A binder for this site on ChrR, a negative regulator of transcription from Gammaproteobacteria, faces a mixed chemical problem. Nonpolar side chains on strands and loops lie among several glutamates, and covering the greasy parts risks stripping water from those charges.

The target sequence is: MLEQEALLARHQWEPLAEGVFIATLYASGEEGPRAALLHYLPGARVANHLHRGFEHILILHGSQQDGAVTYGVGDLVIHRPGTGHDILSVEGCIALGIWEKPVQF

The starting nanobody is: EVQLLESGGGEVQPGGSLRLSCAASGFTISEYIMSWYRQAPGKQREWVSHISKSGSTYYAESVKGRFTISRDNAKNTLYLQMSSLRAEDTAVYYCARLPSFLNLFNRVWGQGTLVTVKP

Predicted structure:
Amino acid sequence: MLEQEALLARHQWEPLAEGVFIATLYASGEEGPRAALLHYLPGARVANHLHRGFEHILILHGSQQDGAVTYGVGDLVIHRPGTGHDILSVEGCIALGIWEKPVQF
Amino acid sequence: EVQLLESGGGEVQPGGSLRLSCAASGFTISEYIMSWYRQAPGKQREWVSHISKSGSTYYAESVKGRFTISRDNAKNTLYLQMSSLRAEDTAVYYCARLPSFLNLFNRVWGQGTLVTVKP
């Protein structure tokens, strides 16, 4: 069983951005902690956004680029409050995101 | 004032077709991702389809090949053409505008239109 197929089938997806879908796992009100899966179609990009708390990203399928660095399956990336970045996924990816606070766009 | 008004719901036999409309006012629909959602009795609201700013269309697997989303920018109206309807398509259908800044909490919703597929 392909990991991607199982992840896509088990969750309720909705649009987040052009070519990017989100499936919320939990959210604690509008301002509290949340976790979600993100699905980037090939070539999708999430434009510059600000981290208001710690962001933890685990790549489950495919890869994504954050500046000059590419993260692949099994990479755990932690972003500090007050930082921002663009994310591009050339080949597509599925990632688990865990946030202390909602991201500011 | 930003408003979305759905219409075109009704009763239909299995295998039938309906076209839903969503008239938008207070904003230009081509500047936003526009979506259809549905909520069946006792279930959570689920995404059905959306059309991006560039005009690309996307569909949930359960409706792919049967539903077609489109928009008429001159009329500022979003459409959902539904065909080959099944009992499981019975739901209240909602039009939604996704915010320009990727904030799911700021979606604008219509009041919904009921689609009933009867044996």

All structures and changes in binding here are predicted, and none is measured. Numbering runs sequentially along each chain, not by an antibody scheme. Target residues are always marked as ChrR's, and all others belong to the binder. Each step is compared with the current lead, initially the starting nanobody.

Step 1 is Ile33Val + Ser52Thr + Ser54Gly + Ser56Lys. In CDR1, Ile33 rests on ChrR Ala17. In CDR2, Ser52 hydrogen-bonds to ChrR Glu18, which the other two serines graze. Predicted affinity goes down sharply. No reliable pose emerges, so the cause is unclear, but adding a lysine near a glutamate is evidently not enough to carry this set.

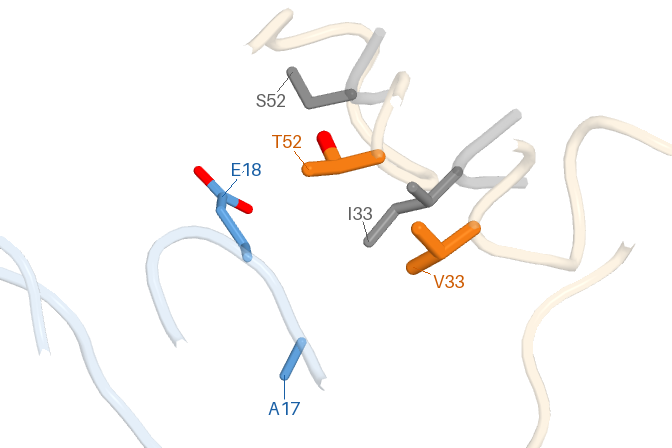
Ser52Thr and Ile33Val beside ChrR Ala17 and Glu18, with old side chains gray, new ones orange and target residues blue. Each close-up shows one of several predicted models, with close polar atoms joined by dashes; only those that persist from model to model count as bonds in the text.

Step 2 is Ser52Tyr + Ser54Asp + Phe101Asn + Leu104Asp. Both serines face ChrR Glu18, while in CDR3 Phe101 meets ChrR Phe105 and Leu104 covers ChrR Leu16 and Ile22. The variant is predicted to be a far worse binder than the current lead. It cannot be placed confidently. Plausibly, Asp54 repels the glutamate and the polar CDR3 replacements give up hydrophobic packing.

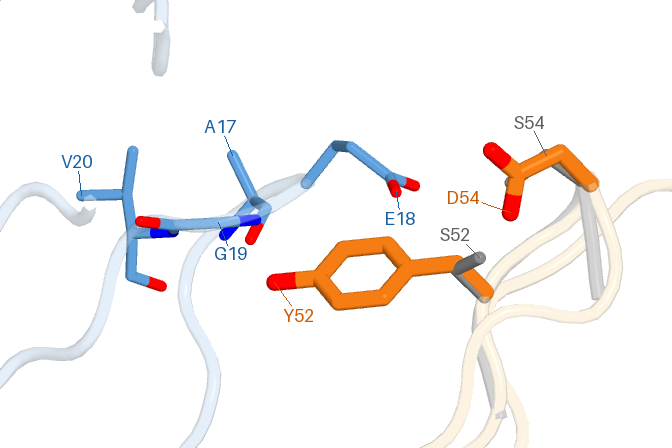
Ser52Tyr and Ser54Asp near ChrR Glu18 and Gly19, overlaid on the earlier pose.

Step 3 is Glu31Asp + Ser52Ala + Phe101Gly + Leu102Arg. Glu31 has no steady partner, Ser52 bonds to ChrR Glu18, Phe101 touches ChrR Phe105, and Leu102 touches ChrR Leu16 and Phe105. Predicted affinity is greatly improved, and this becomes the current lead.

The pose shifts. Ala52 lies against ChrR Glu18, and Ser54 takes over the hydrogen bond. Asp31 and Gly101 make no steady contact, but Arg102 pairs backbone to backbone with ChrR Phe105, and Asn103 reaches ChrR Pro102 and the backbone of ChrR Glu30. The binder's Phe105 leaves ChrR Glu30 to settle among ChrR Leu16, Ile22, Arg34, Trp99 and Pro102. Glycine's flexibility may let CDR3 reseat, though no single mutation can take the credit.

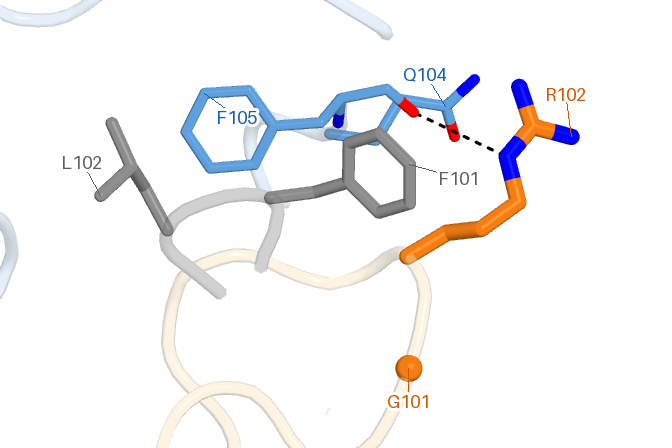
Leu102Arg and Phe101Gly beside ChrR Gln104 and Phe105, with the old binder overlaid on the new pose.

Step 4 is Ser35Thr + Leu104Tyr + Phe105Val + Arg107Thr. Ser35 grazes ChrR Pro15, Leu104 contacts ChrR Leu16, Val103 and Phe105, and the binder's Phe105 occupies its new niche. Arg107 forms a salt bridge with ChrR Glu14 and bonds to the backbone of ChrR Pro15. After these mutations, the binder is expected to show a large loss in affinity. There is no dependable pose, but shrinking the aromatic anchor and removing the salt bridge are both likely costs.

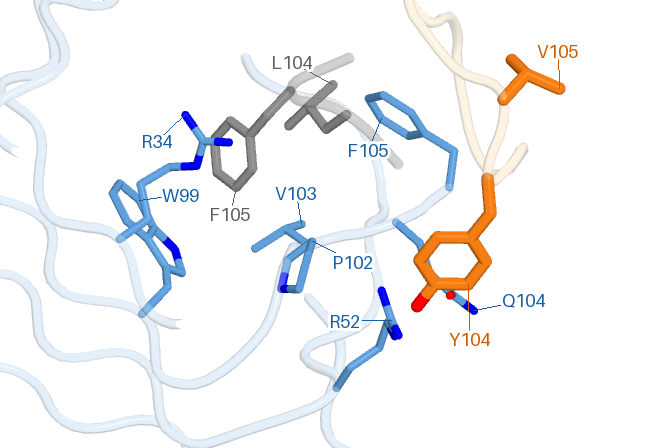
Leu104Tyr and Phe105Val near ChrR Trp99, Pro102 and Val103, overlaid on the earlier pose.

Step 5 is Arg102Thr + Asn103Lys + Phe105Leu + Asn106Arg. Arg102 holds the backbone of ChrR Phe105, Asn103 bonds to ChrR Glu30 and Glu31, the binder's Phe105 fills its niche, and Asn106 bonds to ChrR Glu30. With these changes, predicted affinity decreases steeply. The binding geometry is unresolved. Perhaps long cationic side chains cannot reproduce the asparagines' short hydrogen bonds, or leucine underfills the niche.

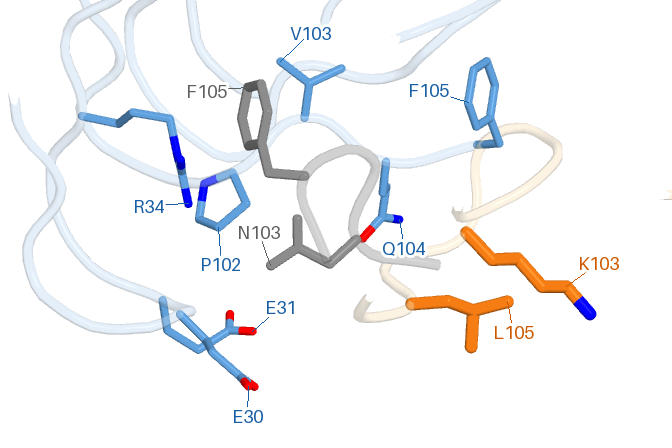
Phe105Leu and Asn103Lys near ChrR Glu30, Glu31 and Arg34, overlaid on the earlier pose.

Step 6 is Ala52Lys + Tyr58Asp + Leu98Val. Ala52 touches ChrR Glu18, Tyr58 in CDR2 leans on ChrR Phe21, and Leu98 in CDR3 covers ChrR Pro15 and Leu16. The computed result is much weaker binding. With no trustworthy pose, I can only infer that aspartate suits the phenyl ring poorly and that valine may lack leucine's reach.

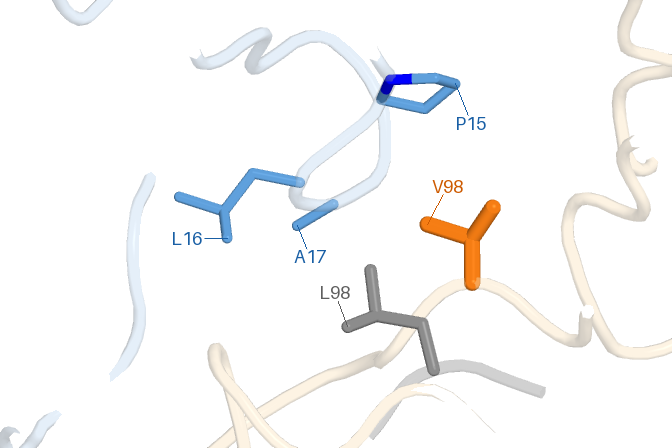
Leu98Val beside ChrR Pro15, Leu16 and Ala17.

Step 7 is Ile33Leu + Arg102Ile + Leu104Pro. Ile33 touches ChrR Pro15 and Ala17, while Arg102 and Leu104 make backbone bonds to ChrR Phe105 and Val103, respectively. Predicted affinity goes down a long way. Leu33 keeps the same partners, but Ile102 and Pro104 merely rest against ChrR Phe105. Both backbone bonds vanish, and Asn103 releases ChrR Glu30 and Pro102. Proline lacks an amide hydrogen and constrains the chain, making it a likely culprit.

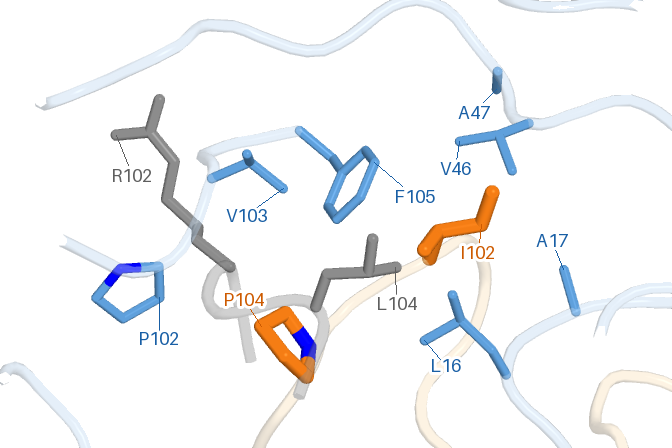
Leu104Pro and Arg102Ile near ChrR Leu16, Val103 and Phe105.

Step 8 is Ile29Val + Leu104Ile + Asn106Leu. Ile29 has no steady target contact, Leu104 sits against ChrR Leu16, Val103 and Phe105, and Asn106 hydrogen-bonds to ChrR Glu30. The variant is predicted to be a better binder, and it becomes the current lead. Ile104 retains the packing and backbone bond and adds contact with ChrR Gln104, while Leu106 lies against ChrR Glu30 without the hydrogen bond. Beta-branched isoleucine favors an extended backbone, which may support the pairing, although its effect is not isolated.

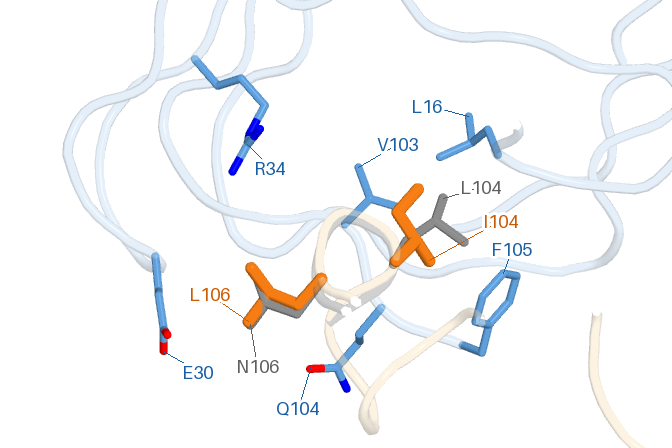
Leu104Ile and Asn106Leu near ChrR Glu30, Val103 and Gln104.

Step 9 is Ala52His + Ser54Asn + Ser56His + Arg102Leu. The three CDR2 residues surround ChrR Glu18, and Arg102 pairs with ChrR Phe105. Modelled affinity is badly compromised. CDR2 keeps similar contacts, but Leu102 makes a backbone hydrogen bond to ChrR Arg52 instead. Pro99 loses ChrR Phe105, and the binder's Phe105 loses ChrR Leu16, suggesting that the trouble is a displaced CDR3.

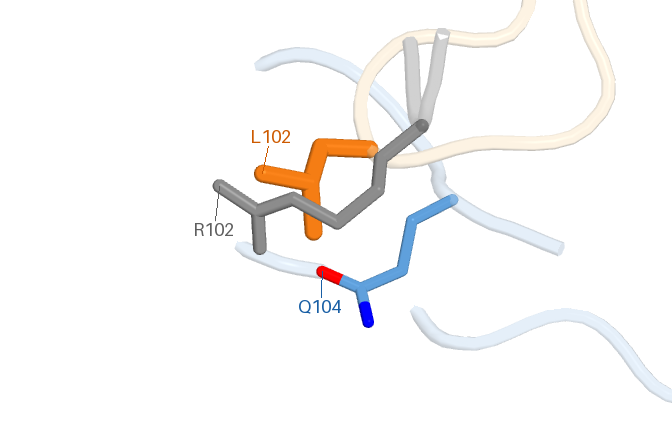
Arg102Leu beside ChrR Gln104.

Step 10 is Ala52Ser + Ser56Thr + Pro99Asp + Leu106Ala. Ala52 touches ChrR Glu18 and Ser56 brushes it, Pro99 rests on ChrR Phe105, and Leu106 meets ChrR Glu30. After these mutations, the binder is expected to lose affinity. Ser52 gains a bond to ChrR Glu18 as Ser54 loses one, Asp99 and Ala106 hardly reach their partners, and the Arg102 backbone bond disappears. Pro99 may help hold the loop in position for that bond.

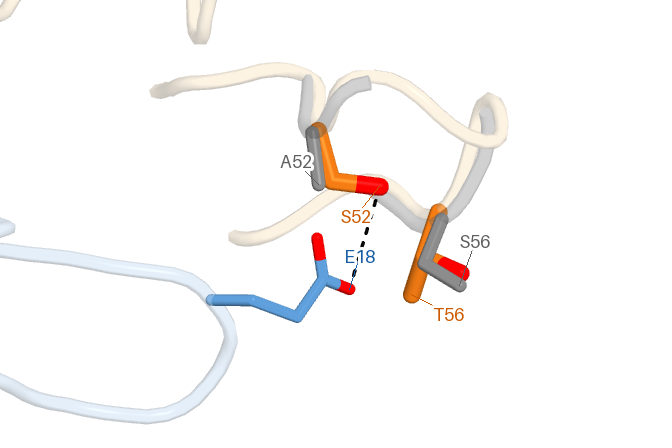
Ala52Ser and Ser56Thr beside ChrR Glu18.

Step 11 is Ile33Trp + Leu98Glu + Arg107Met. The old residues line one strand, with Ile33 on ChrR Ala17, Leu98 on ChrR Pro15 and Leu16, and Arg107 paired with ChrR Glu14. With this set, affinity is predicted to decrease greatly. No convincing pose results. Crowding by tryptophan, a charge against nonpolar surface and the missing salt bridge could each contribute.

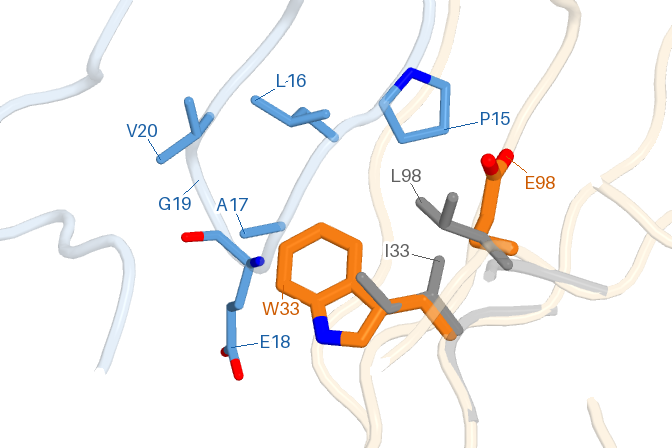
Ile33Trp and Leu98Glu near ChrR Pro15, Leu16 and Ala17, overlaid on the earlier pose.

Step 12 is Ser56His + Arg102Trp + Arg107His. Ser56 skims ChrR Glu18, Arg102 bonds to ChrR Phe105, and Arg107 bridges to ChrR Glu14. Computed binding is far weaker. In a shifted pose, Trp102 nestles among ChrR Leu16, Leu38, Val46, Val103 and Phe105. However, Ile104 loses ChrR Leu16 and its backbone bond, and His107 scarcely reaches ChrR Glu14. The tryptophan seems to gain its packing at its neighbors' expense.

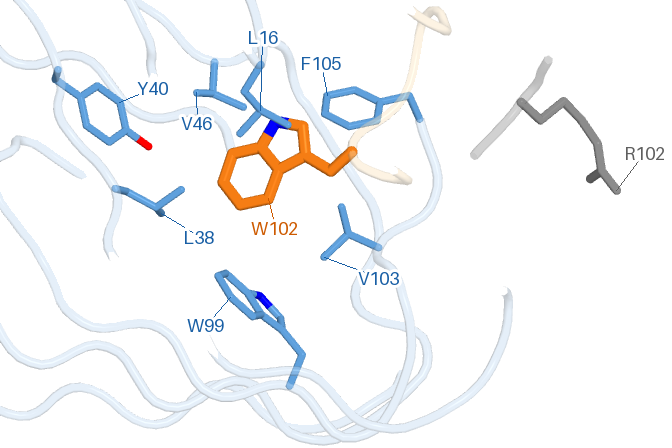
Arg102Trp among ChrR Leu16, Leu38, Val46 and Phe105, with the old binder overlaid on the new pose.

Step 13 is Tyr58Phe + Leu98Phe + Arg102Ser + Leu106Val. Tyr58 contacts ChrR Phe21 and Leu41, Leu98 covers ChrR Pro15 and Leu16, Arg102 pairs with ChrR Phe105, and Leu106 touches ChrR Glu30. Predicted affinity goes down heavily. The pose is too uncertain for contacts to explain this, though a rigid ring may fit poorly at position 98.

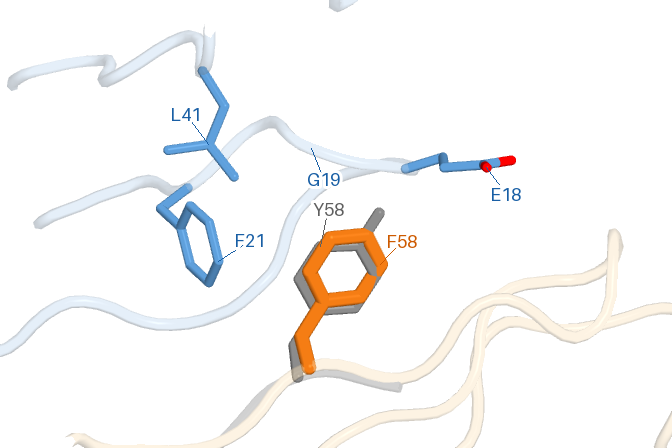
Tyr58Phe beside ChrR Phe21 and Leu41.

Step 14 is Ile33Leu + Pro99Asp + Ser100Pro + Leu106Ser. Ile33, Pro99 and Leu106 touch ChrR Ala17, Phe105 and Glu30, respectively, and Ser100 has no steady partner. The variant is predicted to be a worse binder than the current lead. Leu33 adds ChrR Pro15 and Pro100 picks up ChrR Phe105, but Asp99 and Ser106 make no lasting contact. Leu98 loses its packing and Arg102 its backbone bond. Moving the proline along by one residue may distort the loop.

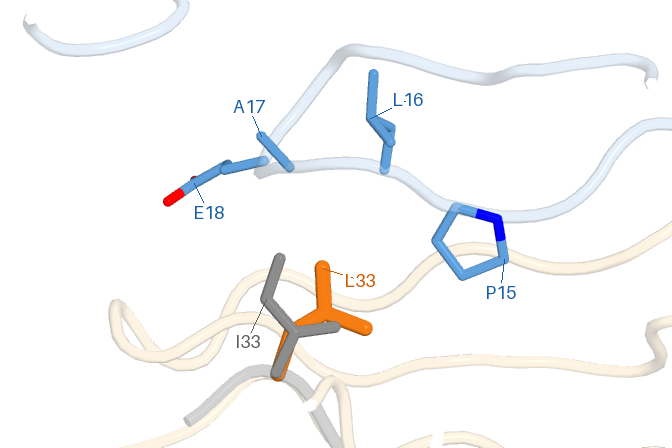
Ile33Leu beside ChrR Pro15 and Ala17.

Step 15 is Ala52Lys + Pro99Leu + Ile104Phe. Ala52 meets ChrR Glu18, Pro99 meets ChrR Phe105, and Ile104 lies against ChrR Leu16 and ChrR's Val103 to Phe105 stretch. Predicted affinity is severely compromised. No pose is well defined. All three replacements are bulkier, so crowding is a reasonable guess.

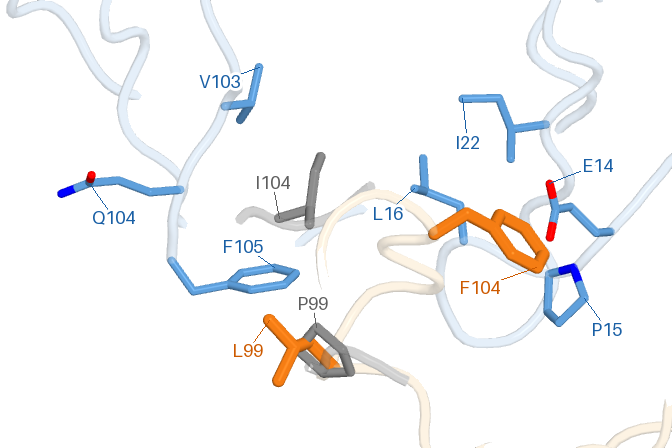
Ile104Phe and Pro99Leu near ChrR Leu16, Val103 and Phe105, overlaid on the earlier pose.

Step 16 is Ile33Leu + Ser56Thr + Ser100Gly + Leu106Ser. Ile33 rests on ChrR Ala17, Ser56 grazes ChrR Glu18, Ser100 lacks a steady contact, and Leu106 touches ChrR Glu30. After these mutations, the binder is expected to show about the same affinity as the current lead, which is retained. Leu33 adds ChrR Pro15, while the other replacements touch little or nothing. Leu98 loses ChrR Leu16 and Ile104 loses ChrR Gln104. Since Ile33Leu and Leu106Ser are tolerated here, the loss in step 14 probably traces to the moved proline.

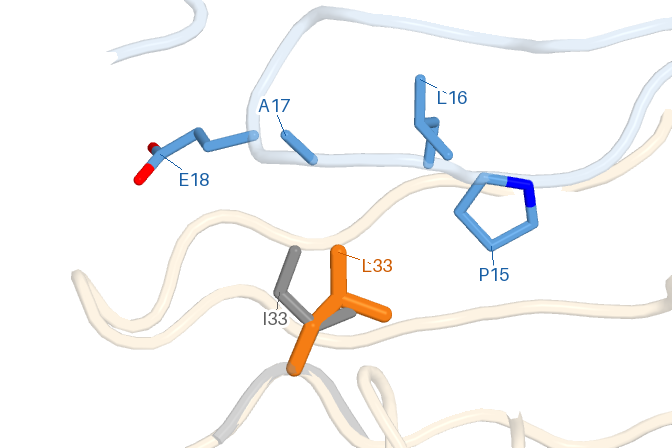
Ile33Leu near ChrR Pro15, Leu16 and Ala17.

The best design overall comes from step 8 and is predicted to bind far better than the start, with a confidently modelled interface. It carries Ile29Val + Glu31Asp + Ser52Ala + Phe101Gly + Leu102Arg + Leu104Ile + Asn106Leu.

Its sequence is: EVQLLESGGGEVQPGGSLRLSCAASGFTVSDYIMSWYRQAPGKQREWVSHIAKSGSTYYAESVKGRFTISRDNAKNTLYLQMSSLRAEDTAVYYCARLPSGRNIFLRVWGQGTLVTVKP

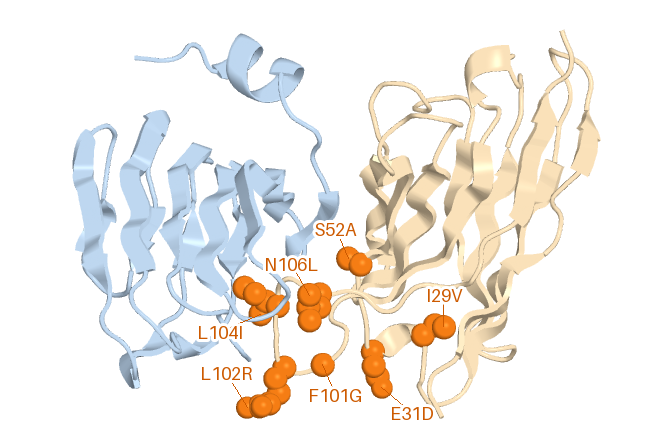
The final complex, with ChrR pale blue, the binder pale orange and side chains that differ from the start as orange spheres.

For this target, the predictions favor a CDR3 that pairs its backbone with ChrR Phe105 and Val103 through positions 102 and 104. That arrangement goes with proline at 99, glycine at 101, asparagine at 103, an aliphatic residue at 104, and phenylalanine at 105 reaching ChrR Leu16, Ile22 and Trp99. Every variant replacing Arg102 fares much worse, although each has other mutations and a backbone contact does not explain a preference for arginine.

Along ChrR's Trp13 to Phe21 stretch, the favored design keeps Arg107 for the salt bridge, medium aliphatic side chains at 33 and 98, small ones at 52 and 54, and Tyr58 on ChrR Phe21. Tyr37, Trp47 and His50 also cover this stretch but are never varied. Positions 56, 100 and 106 appear to accept modest changes. The predictions argue against sets that add bulk around ChrR Glu18, put acids on nonpolar patches, remove Arg107, or place proline or an aromatic ring at 104.